# Recognizing the polar strands of a Flavobacterium lipocalin

A protein surface rich in serine, asparagine and aspartate is already well satisfied by water. A binder must pay for displacing that water with well-placed hydrogen bonds and close packing. The target here, a lipocalin family protein from Flavobacterium, poses this problem across a site built largely of β-strands, and the binder is an antibody Fv. The structures and binding outcomes described all come from calculation, not from experiment.

Target sequence: MKKLFLLVATILSISFTGCSKDDDNSSSASQHELILGSWRFSQEGSIINGQEVLDSYDNAAPQCGFDYVEFRSSSEIKEYIYDTDINSNCMNFLNSGNWSLSGTNQLSITFDSSTTINEILVLNQTTLKVKYASGGVARIIVFNKI

Starting Fv: VH: EVQLQESGPSLVKPSQTLSLTCSVTGDSSDYGSWSWIRKFPGNKLEYMGYINIDGSAGYHPSLKSRISITRDTSKNQYYLQLNSVTTEDTATYYCASQSFNVWGAGTTVTVSS VL: DIVLTQSPATLSVTPGDSVSLSCRASQSIKDDLHWYQQKSHESPRLLIKYASELASGIPSRFSGSGSGTDFTLSINSVETEDFGMYFCQQFRMRRFTFGGGTKLEIK

Co-folded model of the target and the binder:
């Protein structure tokens, strides 16, 4: 489980699986409009032998809060990560970064001057699903709208 | 791109308060929190705590009774205060980004009478 | 706390040698491990992210592998600027901990 989503590695020009035919202008609401707001981490995993292998996202301290990201219209992204100290007191980590949409279904997210290129696989009113490369492995994160 | 620089006294007497400043320069707009780390003689690294851009902070429990991390957003400076120091607090002190991809140059503090 | 044990404590090599440095965690941390280099009188420098991802600006002779509890940093054909300390660091738990370090020194 990744408790620190603050740093996502940039992977040069890796072509992920062929993009969806619905990444054109036929969307009823723009990706920019749909992505705004808060999104809770729901599932994470990777592609193994051509298949997605996803597990439930493991929140370290669900009694303190569920980890989430917030996309703001100012292009700012916030990441909220909850944990506890050794005495079970709640801790939270807030990171601030920037996001942008470009090309066909490409979502760039920058934290601490490190940018990750994400391919949007699903984006609708309830679900954001992205794919990115890390260490030569395609990885997936699924978010649910809050 | 950001640069971090620690500043403060190089010598502090036992039982005094150690106060250090981390000055952040450059474009810090995509950074959301900052950490303090120290390296003891013998090369052991210890994470001390962090401060979020909203001013909330968290500390390693072994230091919680003595440590304070604060900020001045108008100066883009972050401060470490460690009370009641002993010779065991002799170390090189670093500030770093939360992902630890950017570190300051470090400042060596000796605690001795 | 999650204890990271690095071995060997010191590794003496000749420039051009290829080497491997070990980091073992006291419990599974999946791939939540970073590697750092610290040369004499310098601050730590991030080398490897998430056990295997090369950090920006780091030469390709550095690589990382492993997951769970056993991790390796490899340097293919050591260069003179590579001598110094190497640390692993876990971020599985927010109480971040560091390994004790491996000193890479010239033979």
């Amino acid at each position: 489980m990744k408790k620190l989503f603050l740093l996502v590695a940039t992977i040069l020009s890796i072509s992920f699986t062929g993009c969806s035919k619905d990444d054109d202008n036929s969307s009823s609401a723009s990706q920019h409009e749909l992505i705004l707001g808060s999104w809770r981490f729901s599932q994470e995993g990777s592609i193994i032998n051509g298949q997605e292998v996803l597990d439930s996202y493991d929140n370290a301290a669900p009694q303190c809060g569920f980890d989430y990201v917030e996309f703001r219209s100012s292009s700012e992204i916030k990441e909220y990560i909850y944990d506890t100290d050794i005495n079970s007191n709640c801790m939270n980590f807030l990171n601030s970064g920037n996001w942008s949409l470009s090309g066909t279904n490409q979502l760039s997210i920058t934290f601490d001057s490190s940018t990750t290129i994400n391919e949007i696989l699903v984006l609708n009113q309830t679900t954001l699903k992205v794919k990115y490369a890390s260490g030569g492995v395609a990885r997936i994160i699924v978010f649910n709208k809050i | 791109e950001v640069q971090l620089q620690e500043s403060g006294p190089s010598l502090v007497k036992p039982s005094q308060t150690l106060s250090l400043t981390c000055s952040v320069t450059g474009d810090s707009s995509d950074y959301g929190s900052w950490s303090w780390i120290r390296k003891f003689p013998g090369n052991k690294l210890e994470y001390m705590g962090y401060i979020n851009i909203d001013g909330s902070a968290g500390y390693h429990p072994s230091l919680k009774s003595r440590i304070s991390i604060t900020r001045d957003t108008s100066k883009n400076q972050y401060y470490l205060q460690l009370n009641s120091v002993t010779t065991e607090d002799t170390a090189t002190y670093y500030c770093a980004s939360q992902s630890f991809n950017v570190w300051g140059a470090g400042t060596t503090v000796t605690v001795s009478s | 706390d999650i204890v990271l044990t690095q071995s060997p404590a010191t590794l003496s090599v000749t420039p051009g040698d290829s080497v491997s440095l070990s980091c073992r965690a006291s419990q599974s941390i999946k791939d939540d491990l970073h590697w750092y280099q610290q040369k004499s009188h310098e601050s730590p420098r991030l080398l490897i992210k998430y056990a295997s991802e090369l950090a920006s600006g780091i030469p390709s002779r550095f690589s990382g592998s492993g997951s769970g509890t056993d991790f390796t940093l490899s340097i293919n054909s050591v260069e003179t600027e590579d001598f110094g300390m190497y640390f692993c660091q876990q971020f599985r738990m927010r109480r971040f901990t560091f390994g004790g370090g491996t000193k890479l020194e010239i033979k």

Binder residues are marked HC (heavy chain) or LC (light chain), and unmarked residues belong to the target. Numbering runs sequentially along each chain. Each design is made from, and compared with, the current lead, which at first is the starting Fv.

## 1. Asparagine at HC 31

The first design has asparagine in place of HC Tyr31, a CDR-H1 residue that packs against Asp112 and Ser113 and hydrogen-bonds to both.

The result is a large predicted loss, and the starting Fv remains the lead. No reliable bound arrangement emerges. Asparagine can form hydrogen bonds but offers much less surface, which suggests that the ring's packing matters.

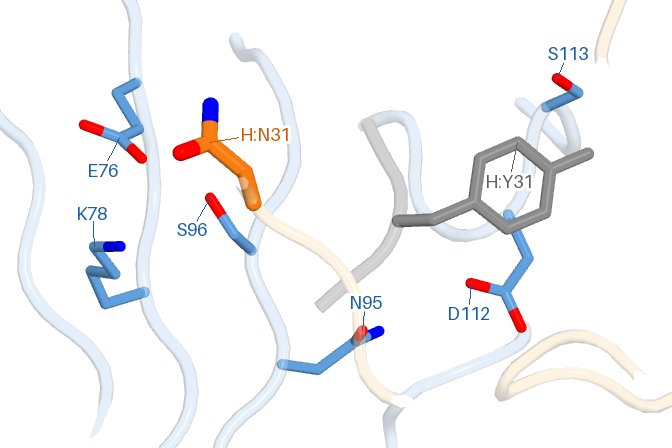
Asparagine in place of HC Tyr31, laid onto the earlier pose near Asp112 and Ser113, with the old side chain gray, the new one orange and target residues blue. In every panel, a dashed line is a polar contact in that particular model; the discussion ignores those that don't recur across predictions.

## 2. Leucine at HC 30

Next door, leucine is tried in place of HC Asp30. The aspartate lies against Thr110 and Ser113, pairs its backbone with that of Asp112, and hydrogen-bonds to the Ser113 backbone.

Predicted binding is far weaker, and the substitution is dropped. The Fv again lacks a dependable pose. Leucine is similar in shape to aspartate but has no side-chain acceptor, so it probably leaves a polar group on the target unsatisfied.

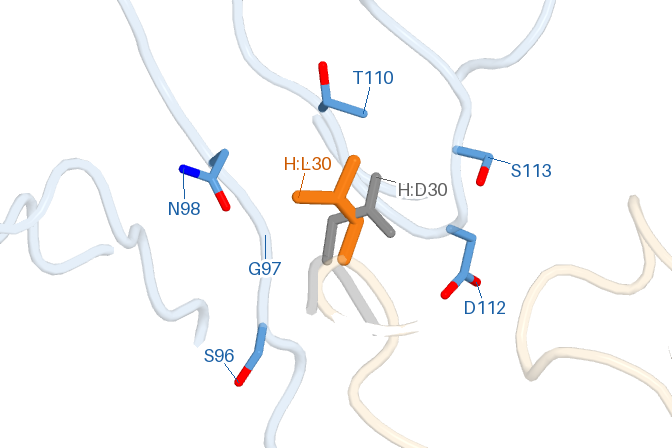
Leucine in place of HC Asp30, shown with Thr110, Asp112 and Ser113.

## 3. Phenylalanine at HC 31

Phenylalanine in place of HC Tyr31 removes only the hydroxyl from the residue that packs and hydrogen-bonds at Asp112 and Ser113.

This design is a better predicted binder and becomes the current lead. The ring still covers both residues, although the hydrogen bonds are gone, and LC Glu53 gains contact with Gly135. The hydroxyl's bonds may not have repaid the cost of stripping away its water.

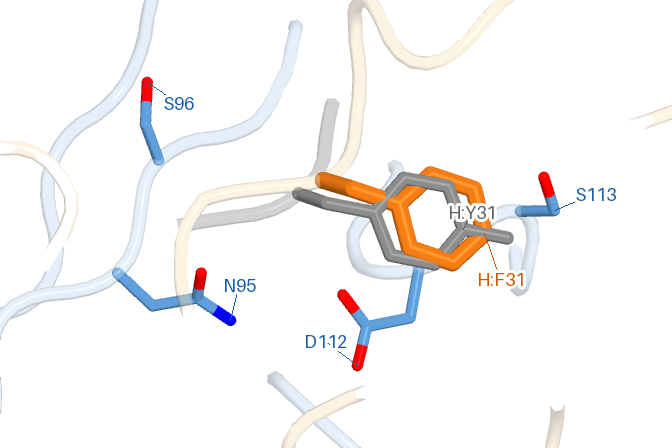
Phenylalanine in place of HC Tyr31, beside Asp112 and Ser113.

## 4. Methionine at HC 31

Methionine in place of HC Phe31 puts a flexible chain where the ring rests on Asp112 and Ser113.

The calculation disfavors it, so phenylalanine stays. Methionine touches Asp112 and makes a backbone hydrogen bond with Ser96, but no longer reaches Ser113. CDR-H3 gains contacts while LC Arg94 loses some. A rigid, flat side chain seems to cover this spot better than a merely nonpolar one.

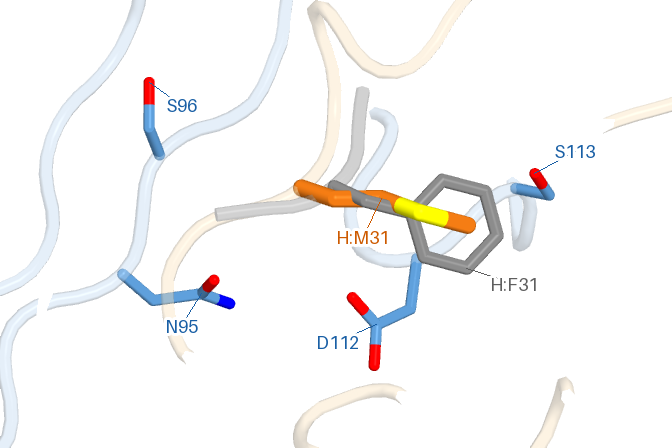
Methionine in place of HC Phe31, with Ser96, Asp112 and Ser113.

## 5. Tyrosine at HC 31 and glycine at HC 101

This design combines tyrosine in place of HC Phe31, the ring on Asp112 and Ser113, with glycine in place of HC Asn101, which hydrogen-bonds from CDR-H3 to the Asp112 backbone.

It is far inferior by the score, has no trustworthy pose, and is set aside. The tyrosine simply restores the starting residue, which did support a pose, so the collapse points to the glycine. Losing the asparagine's bond and loosening the loop could both contribute.

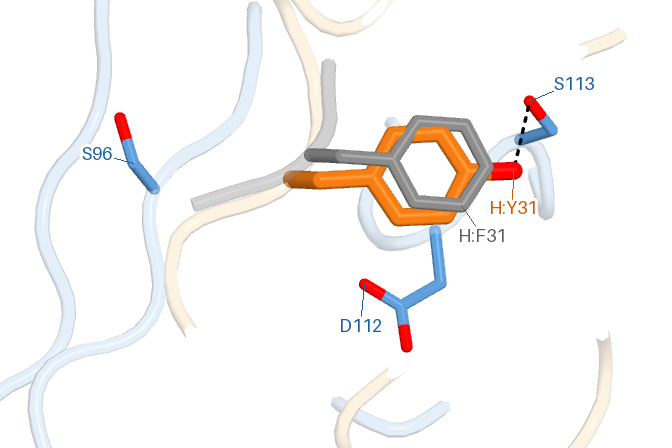
Tyrosine in place of HC Phe31, with Ser96, Asp112 and Ser113.

## 6. Leucine at HC 52

In CDR-H2, leucine goes in place of HC Asn52. In the current lead, this asparagine hydrogen-bonds to the backbone at Asn92 and Leu94 while touching Phe93 and Leu94.

A large predicted loss follows, and the lead is unchanged. The calculation cannot place the Fv with confidence. The nearby side chains are hydrophobic, but the strand's backbone probably needs an amide's donor and acceptor, and leucine has neither.

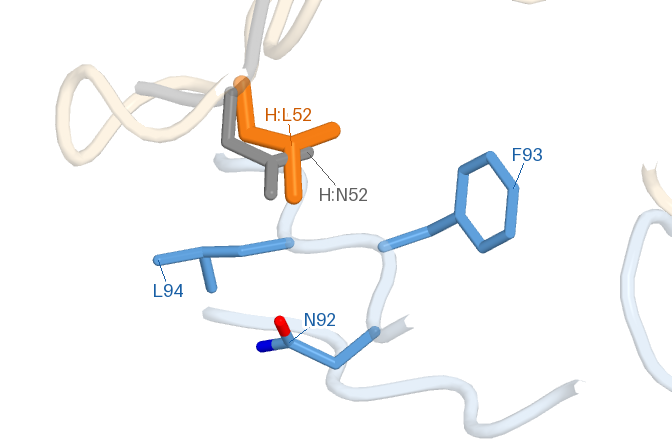
Leucine in place of HC Asn52, laid onto the earlier pose beside Asn92, Phe93 and Leu94.

## 7. Arginine at HC 50 and tryptophan at LC 91

Arginine in place of HC Tyr50 is paired with tryptophan in place of LC Phe91. The tyrosine packs against Met91 and Phe93 and bonds to the Asn92 backbone, whereas LC Phe91 has no lasting contact with the target.

Predicted binding is essentially unchanged, and neither substitution is kept. Arginine preserves the Asn92 bond and Phe93 contact but gives up Met91, and tryptophan only grazes Lys2 and Leu4. Both may be neutral, or their effects may cancel.

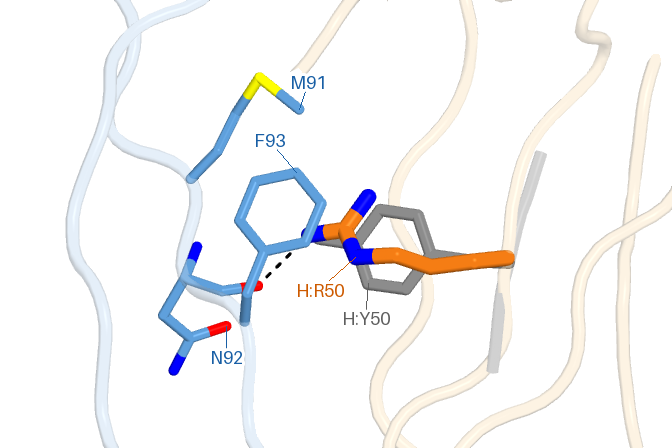
Arginine in place of HC Tyr50, facing Met91, Asn92 and Phe93.

## 8. Lysine at LC 32

Lysine in place of LC Asp32 reverses the charge of a CDR-L1 residue that only brushes Met1.

The design is favored by the calculation and takes over as the current lead. The lysine makes no persistent contact here. Elsewhere, HC Gln98 meets Asn95 and LC Glu53 meets Ser134, while LC Arg94 loses a bond to the Lys3 backbone. These contacts do not clearly explain the gain, though added positive charge may suit an acidic target.

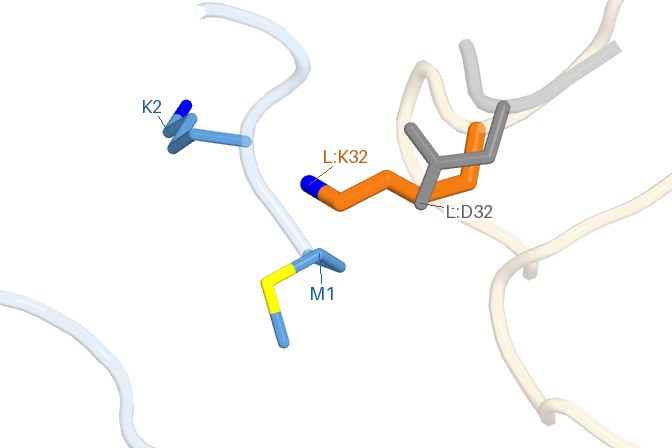
Lysine in place of LC Asp32, shown with Met1 and Lys2.

## 9. Lysine at LC 93 and methionine at LC 95

CDR-L3 receives lysine in place of LC Met93, which scarcely reaches Asp83, and methionine in place of LC Arg95, which lies against Asp85 and Ile86.

Predicted binding is stronger, and both substitutions pass into the lead. The pose shifts. Lysine forms a salt bridge with Asp83 and a hydrogen bond to Thr84, while methionine packs against Asp85 and Met91. Moving the charge to where it finds a partner is a plausible explanation, but neither substitution can be credited alone.

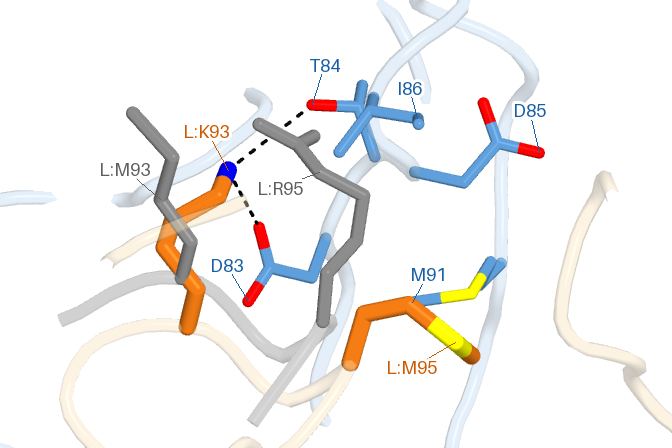
Lysine in place of LC Met93 and methionine in place of LC Arg95, with Asp83, Thr84, Asp85, Ile86 and Met91.

## 10. Asparagine at HC 31 in the current lead

Asparagine is now tried in place of HC Phe31, which covers Asp112 and Ser113 and by this stage also pairs its backbone with Ser96.

The design is a much poorer predicted binder and is discarded. The Fv shifts, and the asparagine touches only Ser96. HC Asp30 also loses its hold on Thr110, Asp112 and Ser113, which suggests that the ring helps position its neighbor.

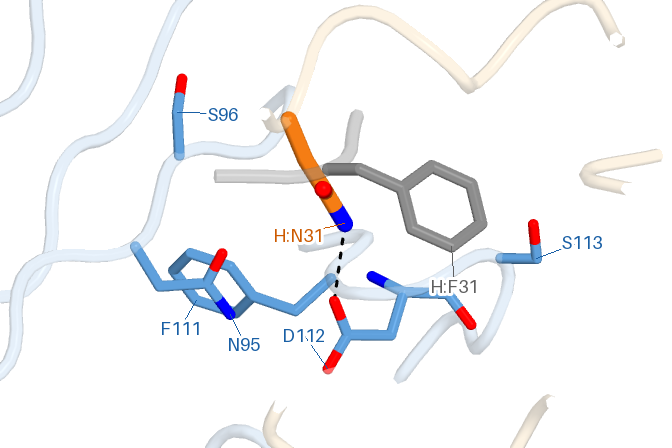
Asparagine in place of HC Phe31, with Ser96, Asp112 and Ser113.

## 11. Tryptophan at HC 53

This design has tryptophan in place of HC Ile53, a CDR-H2 residue whose only contact is Leu94.

It is superior by the score and becomes the current lead. Tryptophan spreads across Lys78, Tyr80, Leu94, Asn95 and Ser96 and hydrogen-bonds to the Asn95 backbone. HC Ser29 gains a bond to Asn98, while HC Asn52 and HC Asp54 each lose some packing. The indole probably suits this mixed patch because it combines a broad face with a hydrogen-bond donor.

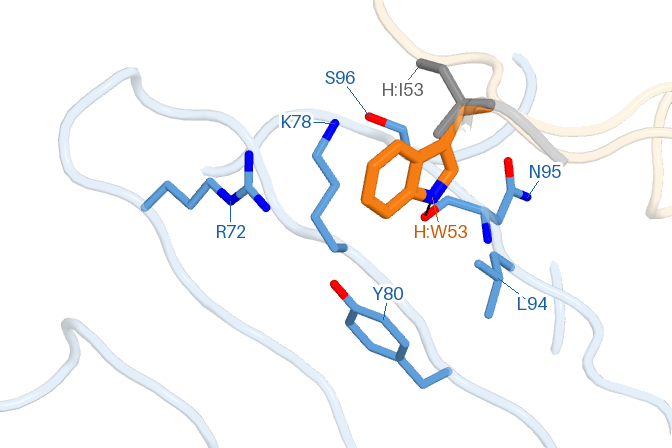
Tryptophan in place of HC Ile53, among Lys78, Tyr80, Leu94, Asn95 and Ser96.

## 12. Tyrosine at HC 30

Tyrosine is introduced in place of HC Asp30, which touches Gly97 and Thr110 and bonds to the backbone at Asp112 and Ser113.

The outcome is a predicted loss, so aspartate is retained. Tyrosine packs against Asn98 and Thr110 and keeps the Asp112 pairing, but the Ser113 bond disappears, as do the backbone bonds of HC Ser29 and HC Phe31. Together with the leucine result, this suggests a need for a compact acceptor.

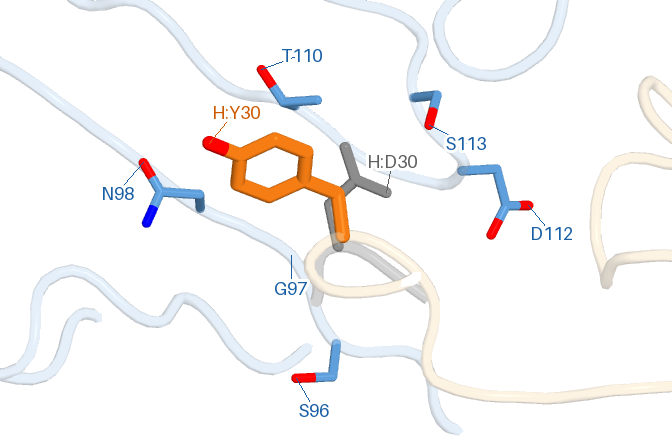
Tyrosine in place of HC Asp30, with Gly97, Asn98, Thr110, Asp112 and Ser113.

## 13. Glutamine at HC 32

Glutamine in place of HC Gly32 adds a side chain to a residue whose backbone hydrogen-bonds to Asn95.

The calculation strongly disfavors this design, and glycine stays. Glutamine touches Ser96, but the pose moves and the Asn95 bond is lost. HC Ser33 finds the Leu94 backbone, while HC Asp30 and HC Phe31 lose their bonds to Ser113 and Ser96, respectively. Glycine probably allows a close approach or backbone shape that glutamine cannot.

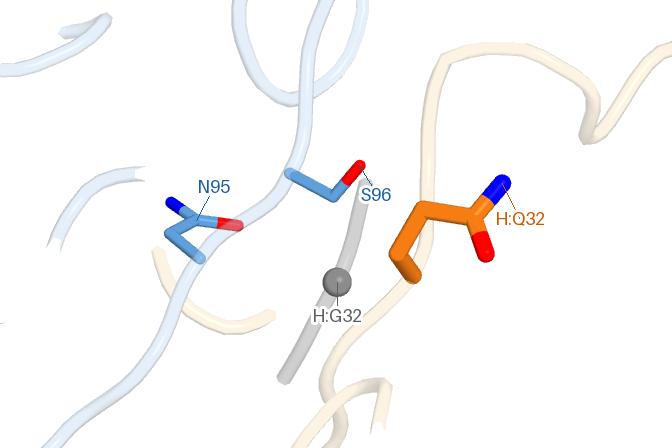
Glutamine in place of HC Gly32, next to Asn95 and Ser96.

## 14. Arginine at LC 93

Arginine in place of LC Lys93 alters the basic group that pairs with Asp83 and hydrogen-bonds to Thr84.

The two designs are about level by the score, so lysine is retained. Despite a shift in pose, arginine keeps both interactions and adds packing against Asp83. Either positive side chain appears adequate.

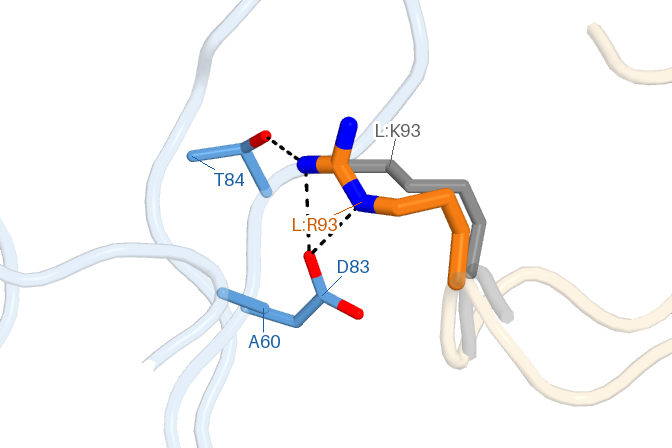
Arginine in place of LC Lys93, with Asp83 and Thr84.

## What the target wants from a binder

Design 11 is the best overall and is a far better predicted binder than the starting Fv, with a confidently modelled interface. It carries HC Phe31, HC Trp53, LC Lys32, LC Lys93 and LC Met95.

Final Fv: VH: EVQLQESGPSLVKPSQTLSLTCSVTGDSSDFGSWSWIRKFPGNKLEYMGYINWDGSAGYHPSLKSRISITRDTSKNQYYLQLNSVTTEDTATYYCASQSFNVWGAGTTVTVSS VL: DIVLTQSPATLSVTPGDSVSLSCRASQSIKDKLHWYQQKSHESPRLLIKYASELASGIPSRFSGSGSGTDFTLSINSVETEDFGMYFCQQFRKRMFTFGGGTKLEIK

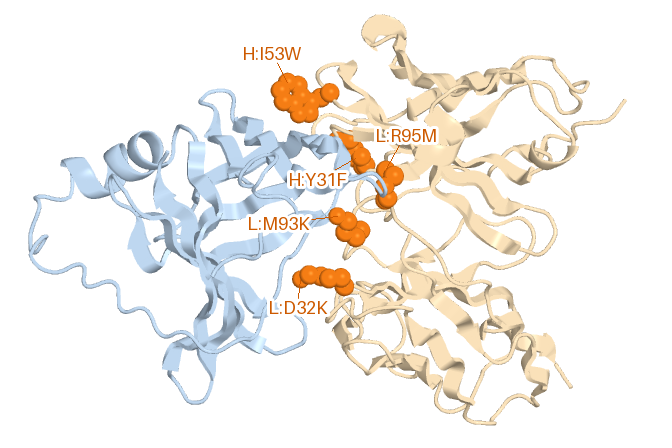
The final complex, with the target pale blue, the binder pale orange and side chains that differ from the start as orange spheres.

The predictions favor a heavy chain that satisfies the target's backbone from Asn92 to Asn98 and at Asp112 and Ser113. That calls for compact polar side chains at HC Asp30, HC Asn52 and probably HC Asn101, and for glycine at HC 32. Beside these bonds they favor aromatic surface: phenylalanine at HC 31, over Asp112 and Ser113, and tryptophan at HC 53, reaching Tyr80 and Leu94.

On the light chain, they favor lysine or arginine at LC 93, facing Asp83, in combination with methionine at LC 95, against Met91. Lysine is also preferred to aspartate at LC 32 and bonds to the Phe5 backbone in the final model, though the reason for the preference is uncertain.

The calculations argue against putting leucine where a polar side chain bonds to the target's backbone, adding bulk at HC 30 or HC 32, and giving up the ring at HC 31.